A methionine at the very tip of the target's N-terminal tail marks one edge of this binding site, which continues across neighbouring helices and loops. The target is a hydrogenase maturation protease from Chromatiaceae, and the binder was a helical miniprotein of 73 residues. Every structure here was computed, and every statement about binding was inferred from those structures rather than measured.

Target sequence: MRDPFPALDPKPLTVIGLGSPWGDDRVGWCLADALAERLSPHQARVLKLDRPGPALLAYIADLQHVVLIDAAVVTNTRIGAIQRLSIDDLATRSVATRNADTSSSHGLGLADTLALGRSLGMLPLALDIYVISIDPMLTRQTGLELTPALAVAMGPLADAISGMVIE

Starting binder sequence: MSEEEIKKAREEVREKIAKLKKEIYALQMIAKRIIKRGDKSKEAKKIFDFLKSSISELSSILKELEAIEEALQ

Backbone model:
């Protein structure tokens, strides 16, 4: 198969919203959409991915700077709490990212995927991981607005990520 | 089915084919790097077997979509 990832004009920043169409699990996608409205294509590439599993590595390998945004169920945090985590933090914490809750038939969780990428040399030069705490009971509904606490949390995070842009 | 409906359906199938090709390529790339690394652990073998099975399943779906695309000419 020919490489479907041809060499493209590299961007200094790539923002990836991880999520699904279900309830508050959309928060990463909603933030990505907000950033795509604020940033020009020259400033950053913005992607939304539907729980890609190991294929995530092909999207991020050899890039300069990647910011991942994901929803998580984190013990003893409030809804909308934002955490910046390392790969090791994901592996060692009681963090159940929505990617980590995927059935075994659909692939590795985010922590295992990124650890695999590190061992294979498939990580970007700089990687920032942001998780936003959600209520797992509010991820079962379709077509609904985000929980207000999440909508409030998105603003400061969008501002922080926009500040990473090299103009 | 009208000509416009056929054209729209064909475009939708083409988009699914492109996405699936990217996914298969990504999994193949990862599997190839696991082999090249030479890691013989049980964990590496389990991941490799999962990738191999996933690639096989997705490749079968790709062939079905390509047949549908051709039929929509």
């Amino acid at each position: 198969m020919r490489d479907p990832f041809p060499a493209l004009d590299p961007k200094p920043l790539t923002v990836i919203g991880l999520g699904s169409p279900w309830g508050d699990d959309r928060v990463g996608w909603c933030l990505a959409d907000a950033l795509a409205e604020r940033l020009s294509p020259h400033q950053a590439r913005v992607l939304k991915l539907d729980r890609p599993g190991p294929a995530l590595l092909a999207y991020i390998a050899d890039l300069q700077h990647v910011v991942l945004i994901d929803a998580a169920v984190v013990t003893n945090t409030r809804i909308g709490a934002i955490q910046r985590l390392s790969i090791d933090d994901l592996a060692t914490r009681s963090v159940a990212t929505r990617n980590a809750d995927t059935s075994s038939s659909h692939g590795l969780g985010l922590a295992d995927t990124l650890a695999l990428g590190r061992s294979l040399g498939m990580l970007p030069l700089a990687l920032d991981i942001y998780v936003i705490s959600i209520d797992p009971m509010l991820t079962r509904q379709t077509g609904l607005e985000l929980t207000p606490a999440l909508a409030v949390a998105m603003g400061p995070l969008a501002d922080a990520i926009s500040g990473m842009v090299i103009e | 089915m009208s000509e416009e409906e056929i054209k729209k359906a064909r475009e939708e199938v083409r988009e699914k084919i492109a996405k699936l090709k990217k996914e298969i390529y990504a999994l193949q790339m990862i599997a190839k790097r696991i082999i090249k690394r030479g890691d013989k652990s049980k964990e590496a073998k389990k991941i490799f077997d999962f990738l191999k099975s996933s690639i096989s399943e997705l490749s079968s779906i790709l062939k079905e979509l390509e047949a549908i695309e051709e039929a929509l000419q």

In the starting model, the binder's first helix made most of the contacts, running from the target's tail (M1 to F5) past P54, A55 and A58 to the stretch from S119 to M122. From the second helix, binder F50 reached target S105 and H106.

## Round 1

Substituting M to L at position 29 left predicted binding about the same. This first-helix residue traded contact with target A58 for contact with M122, plausibly an even exchange between nonpolar partners. The starting design remained the running best.

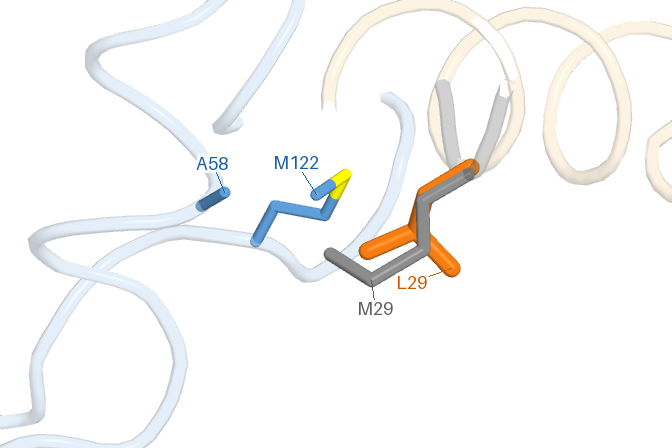
M to L at binder position 29 beside target A58 and M122, with the old side chain gray, the new one orange and the target's residues blue. In every panel, a dashed line is a polar contact in that particular model; the text goes by what most predictions agree on, which may be fewer bonds.

## Round 2

Y to L at position 25, together with I to V at position 47, gave a predicted loss. Binder Y25 had rested on target M1, D3, P4 and F5 and hydrogen-bonded to D3, while I47, in the second helix, only grazed L116. The variant could not be placed reliably, and neither substitution can be blamed alone.

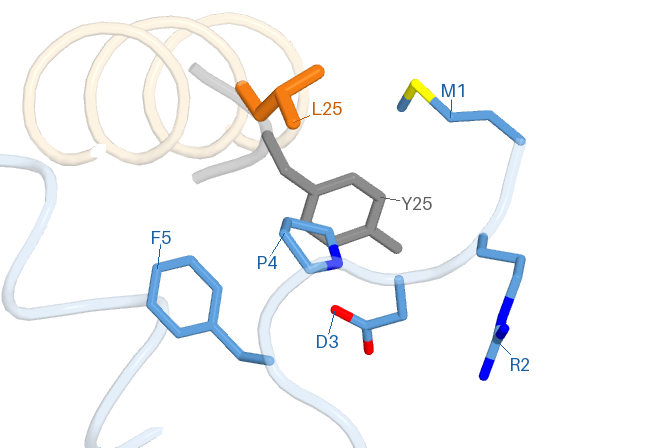
Y to L at binder position 25, near target M1 to F5.

## Round 3

R to W at position 33 was predicted to impair binding. The arginine had hydrogen-bonded to the backbone of target L120 and G121 and lain against L120 and M122. With tryptophan, no dependable binding geometry emerged, perhaps because a rigid ring cannot copy arginine's flexible reach toward backbone carbonyls.

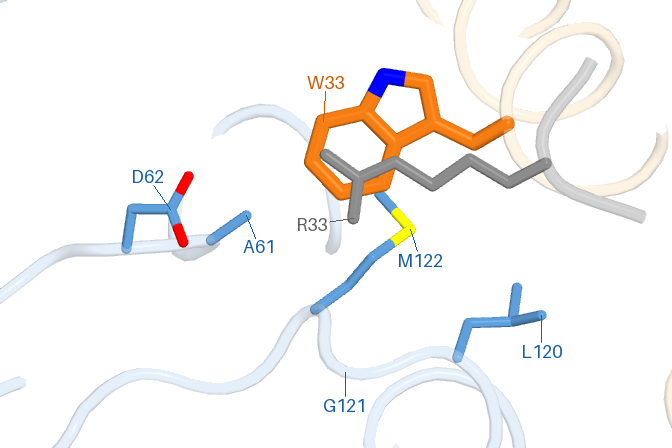
R to W at binder position 33, with target A61, D62 and L120 to M122.

## Round 4

Y to A at position 25 made no appreciable predicted difference, and it was not kept. Alanine gave up the tyrosine's contacts with the target's tail, including the D3 hydrogen bond, while binder L27 gained contact with target A55. Extensive as they looked, the tyrosine's contacts were apparently dispensable in this design.

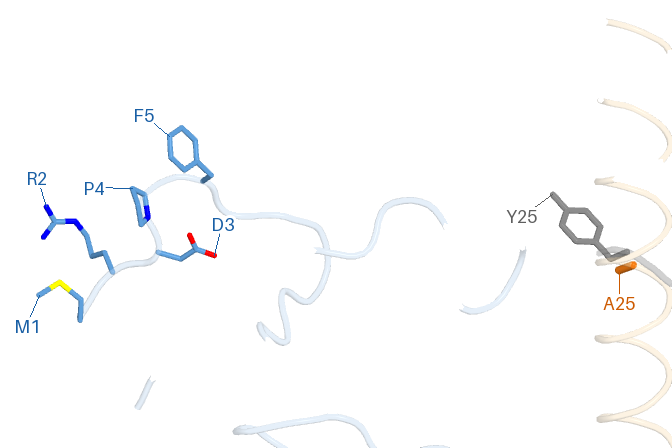
Y to A at binder position 25, facing target M1 to F5.

## Round 5

Pairing Y to S at position 25 with A to V at position 26 brought a predicted loss, and the complex became uncertain. Binder A26 had sat against target A55, where a branched side chain may not fit. Since alanine was tolerated at position 25, valine is a reasonable suspect, though the pair does not isolate it.

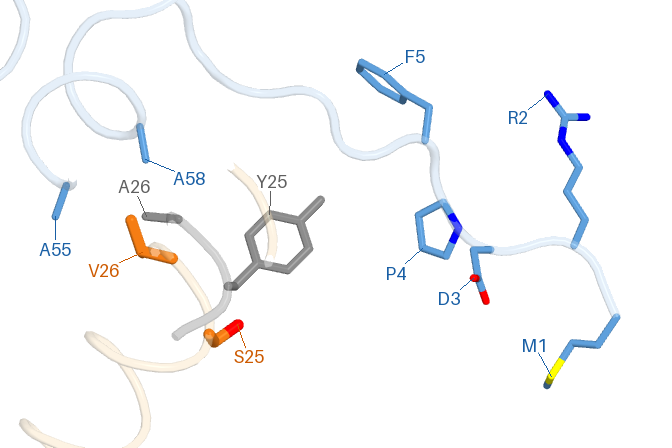
Y to S at binder position 25 and A to V at 26, with target M1 to F5, A55 and A58.

## Round 6

K to S at position 22 and A to L at position 26 were together predicted to impair binding. The lysine had lain along target P4 and F5, and the alanine against A55. No trustworthy placement was found; shortening the first side chain, enlarging the second, or both could have been responsible.

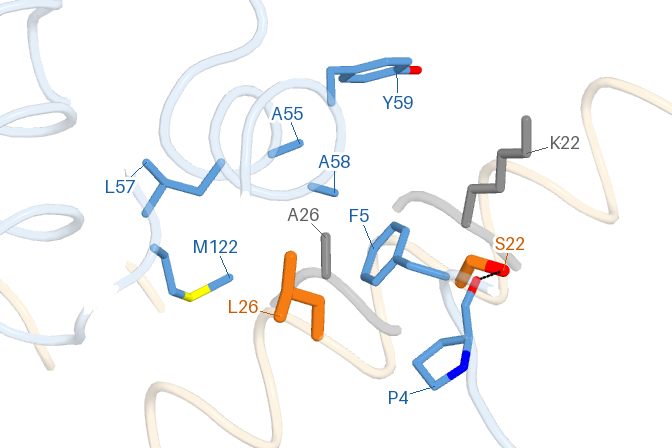
K to S at binder position 22 and A to L at 26, with target P4, F5, A55 and A58.

## Round 7

With I to V at position 24, predicted binding was essentially unchanged. The shorter valine no longer held the isoleucine's contact with target M1, suggesting that this contact contributed little.

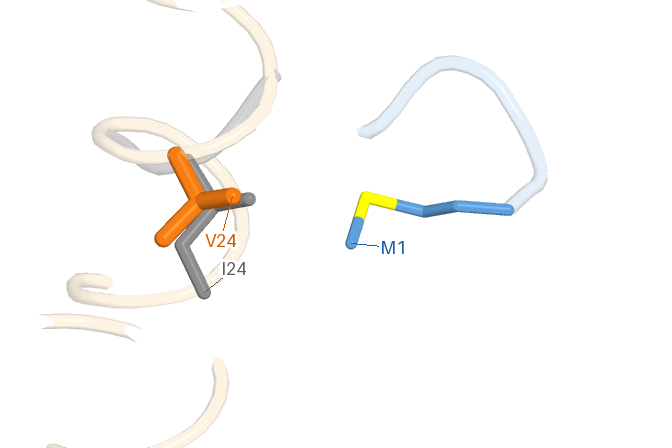
I to V at binder position 24, beside target M1.

## Round 8

M to L at position 29, this time with I to L at position 47, was predicted to be neutral. Binder L29 touched both target A58 and M122, and L47 settled against L116, which the isoleucine had only brushed. The extra nonpolar contact brought no evident benefit.

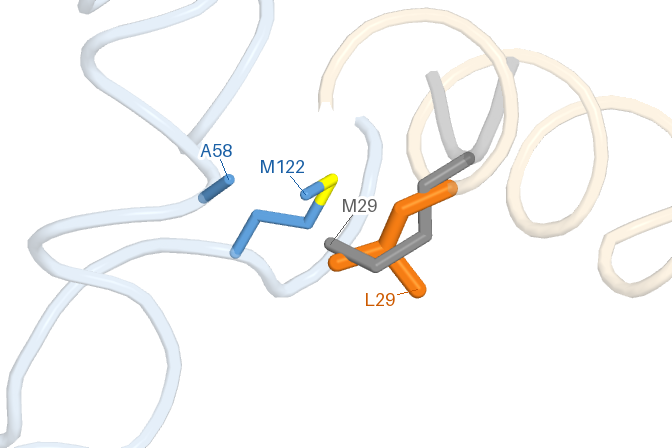
M to L at binder position 29, with target A58 and M122.

## Round 9

I to L at position 24 also left the prediction level. Leucine preserved the contact with target M1, so keeping or losing it seemed to matter little. The starting design was still the running best.

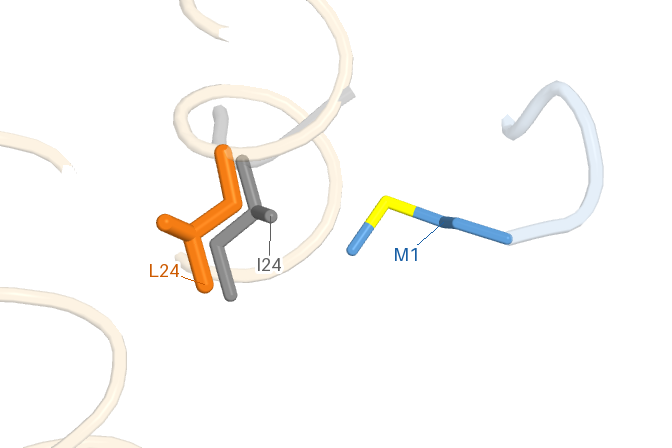
I to L at binder position 24, next to target M1.

## Round 10

K to I at position 19, combined with F to Y at position 50, produced a predicted gain. Position 19 had no lasting contact with the target before or after. At position 50, the ring kept target H106 and exchanged S105 for P54 and G107, while binder L27 picked up A55.

Tyrosine's polar hydroxyl may suit the edge of this loop, but an indirect effect of the isoleucine cannot be excluded. Both substitutions entered the running best.

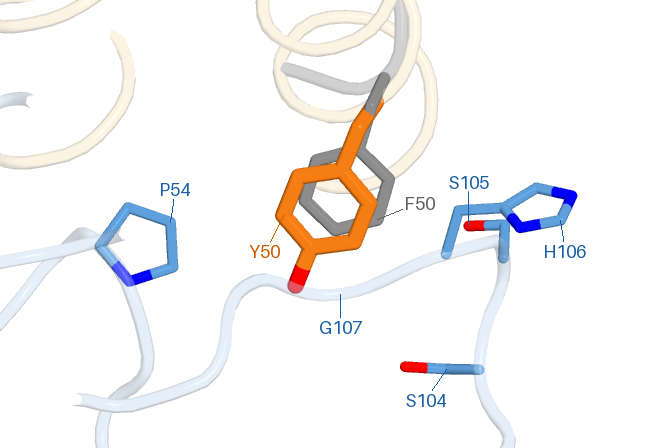
F to Y at binder position 50, with target P54 and S104 to G107.

## Round 11

K to Q at position 22 led to a predicted loss. Glutamine touched target P4 and F5 just as lysine had, so the contacts do not explain the result. Lysine's charge or longer reach may have mattered.

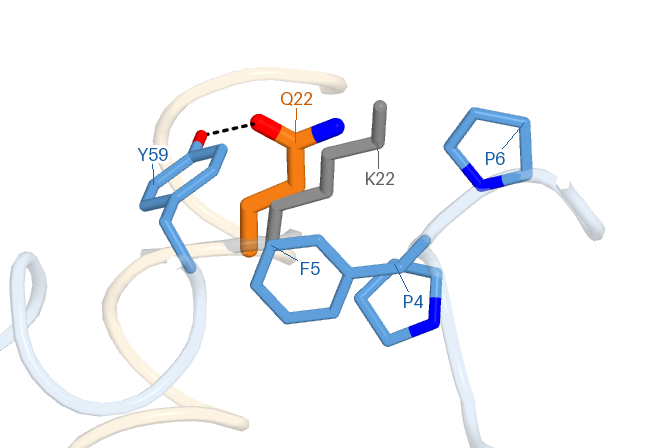
K to Q at binder position 22, near target P4, F5, P6 and Y59.

## Round 12

A to S at position 26 was predicted to impair binding, leaving no convincing model of the complex. Alanine's methyl group had met target A55. Serine adds only a hydroxyl, so this result, alongside the valine and leucine variants, suggests a tight, nonpolar spot with little room for anything larger.

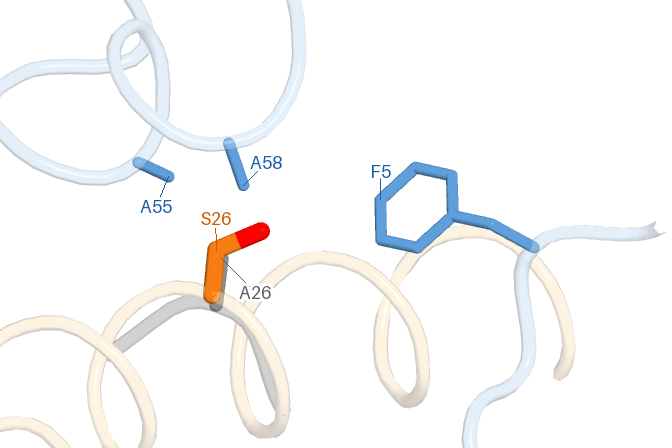
A to S at binder position 26, with target F5, A55 and A58.

## Round 13

K to A at position 21 plus Y to S at position 25 resulted in a predicted loss. Position 21 let go of target M1, and position 25 of D3, P4 and F5. Binder K22 also lost P4 and F5, and R33 lost its hydrogen bond to the L120 backbone. Trimming Y25 alone had been tolerated, but releasing the tail this broadly may have gone too far.

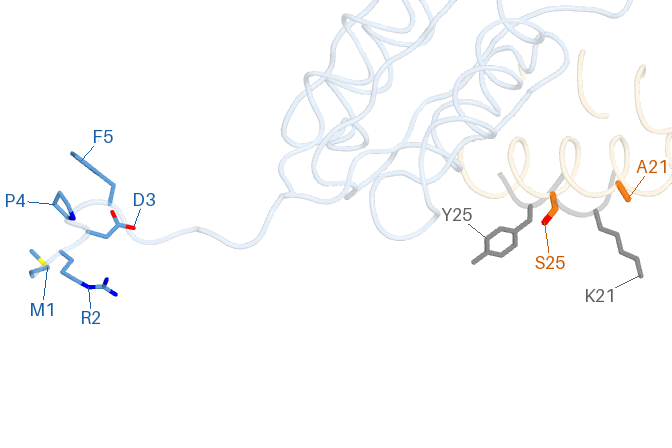
K to A at binder position 21 and Y to S at 25, alongside target M1 to F5.

## Round 14

E to N at position 23 gave a large predicted gain and became part of the running best. Glutamate had only skimmed target A55, whereas asparagine sat against it and hydrogen-bonded to Y59. Binder K22 also gained contact with Y59, although R33 lost its bond to the L120 backbone. A shorter, neutral amide probably fits this partly nonpolar surface better than a carboxylate, which is costly to bury.

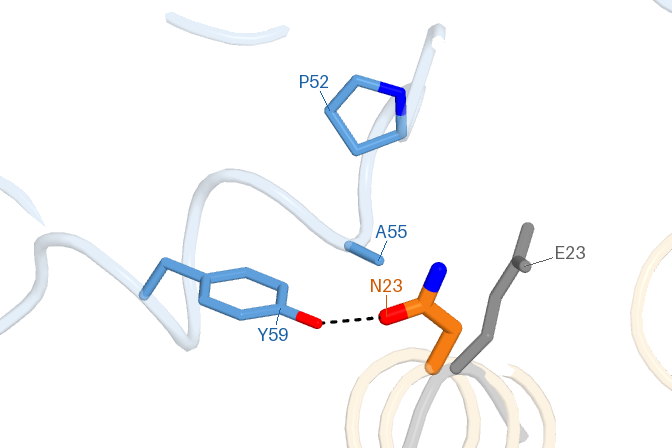
E to N at binder position 23, with target P52, A55 and Y59.

## Round 15

For L to W at position 51, the outcome was a predicted loss. The second-helix leucine had touched target P54, but tryptophan found no consistent partner. Binder N23 lost A55 and its hydrogen bond to Y59, and L27 lost A55 too. New contacts from binder R33 to target G121, and from binder D39 to S119 and L120, evidently did not compensate. The bulky ring may have disturbed how the first helix was seated.

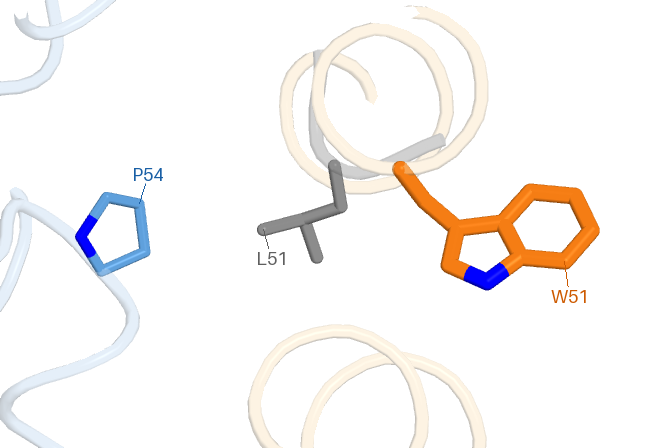
L to W at binder position 51, near target P54.

## Round 16

I to G at position 30 was predicted to improve binding, and it was carried forward. Isoleucine had pressed against target P54, L57 and M122; glycine made only glancing contact with L120 and M122, and the binder shifted on the target. Binder N23 exchanged its hydrogen bond to Y59 for bonds to the backbone of P52 and A55, K22 now hydrogen-bonded to Y59, and L27 lost A55.

Glycine usually destabilizes a helix, but here removing the side chain may have let the helix settle into a better hydrogen-bonding position.

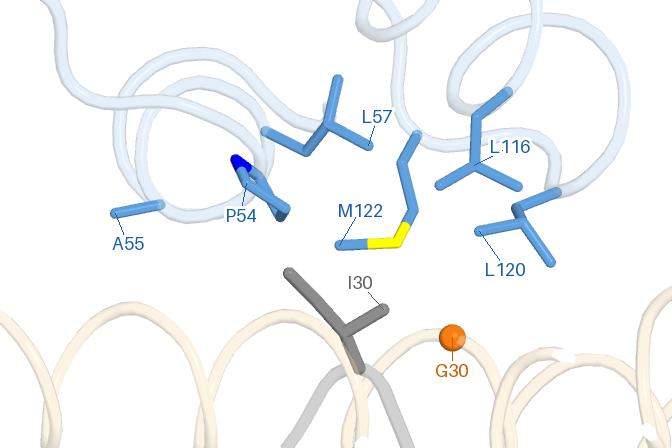
I to G at binder position 30, with target P54, L57, L120 and M122.

## Round 17

R to Y at position 37 caused a large predicted loss, and the variant had no reliable placement. The arginine, late in the first helix, had hydrogen-bonded to the backbone of target S119. Backbone carbonyls at the end of a helix suit a long, positively charged donor, a role tyrosine probably could not fill.

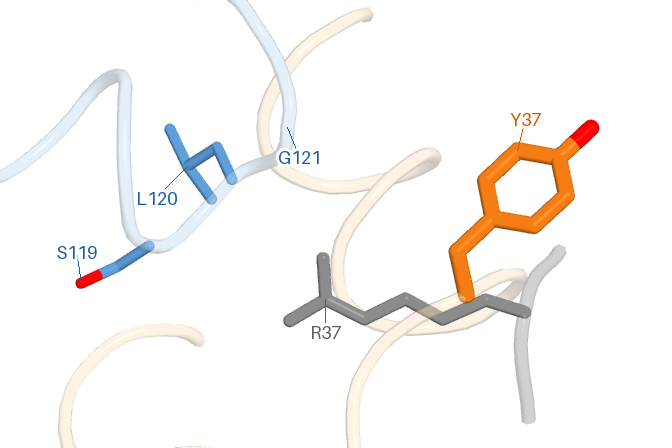
R to Y at binder position 37, overlaid on the earlier design's pose, with target S119, L120 and G121.

## What the target wants from a binder

The best design overall came from round 16, with a confidently modelled interface and a large predicted gain over the start. It carried K to I at position 19, E to N at 23, I to G at 30 and F to Y at 50.

Final binder sequence: MSEEEIKKAREEVREKIAILKKNIYALQMGAKRIIKRGDKSKEAKKIFDYLKSSISELSSILKELEAIEEALQ

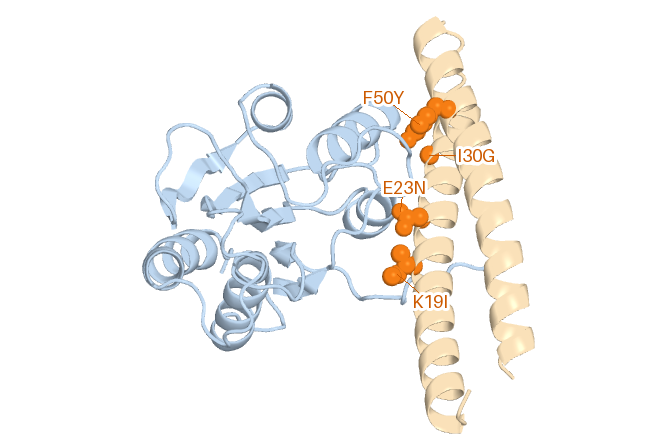
The whole final complex, with the target pale blue, the binder pale orange and the side chains that differ from the start as orange spheres.

The predictions favor a first helix that is compact in the middle: asparagine at position 23 to bond with the target backbone at P52 and A55, alanine at 26 against A55, and glycine rather than isoleucine at 30. They favor long, basic side chains on either side. In the final model, binder K22 lay along target P4 and F5 and bonded to Y59, R33 formed a salt bridge with D62 and bonded to the G121 backbone, and R37 bonded to the S119 backbone.

Nonpolar contacts completed the interface, with binder L27 on target P54, I34 and L51 on L120, and L58 on H106. Binder I19 and Y50 were favored only as a pair, and neither was among the final contacts. Positions 24 and 29 tolerated similar nonpolar residues, and position 25 tolerated alanine.

The predictions argue against aromatic replacements at 33, 37 and 51, glutamine at 22, glutamate at 23, anything larger than alanine at 26, and trimming positions 21 and 25 together.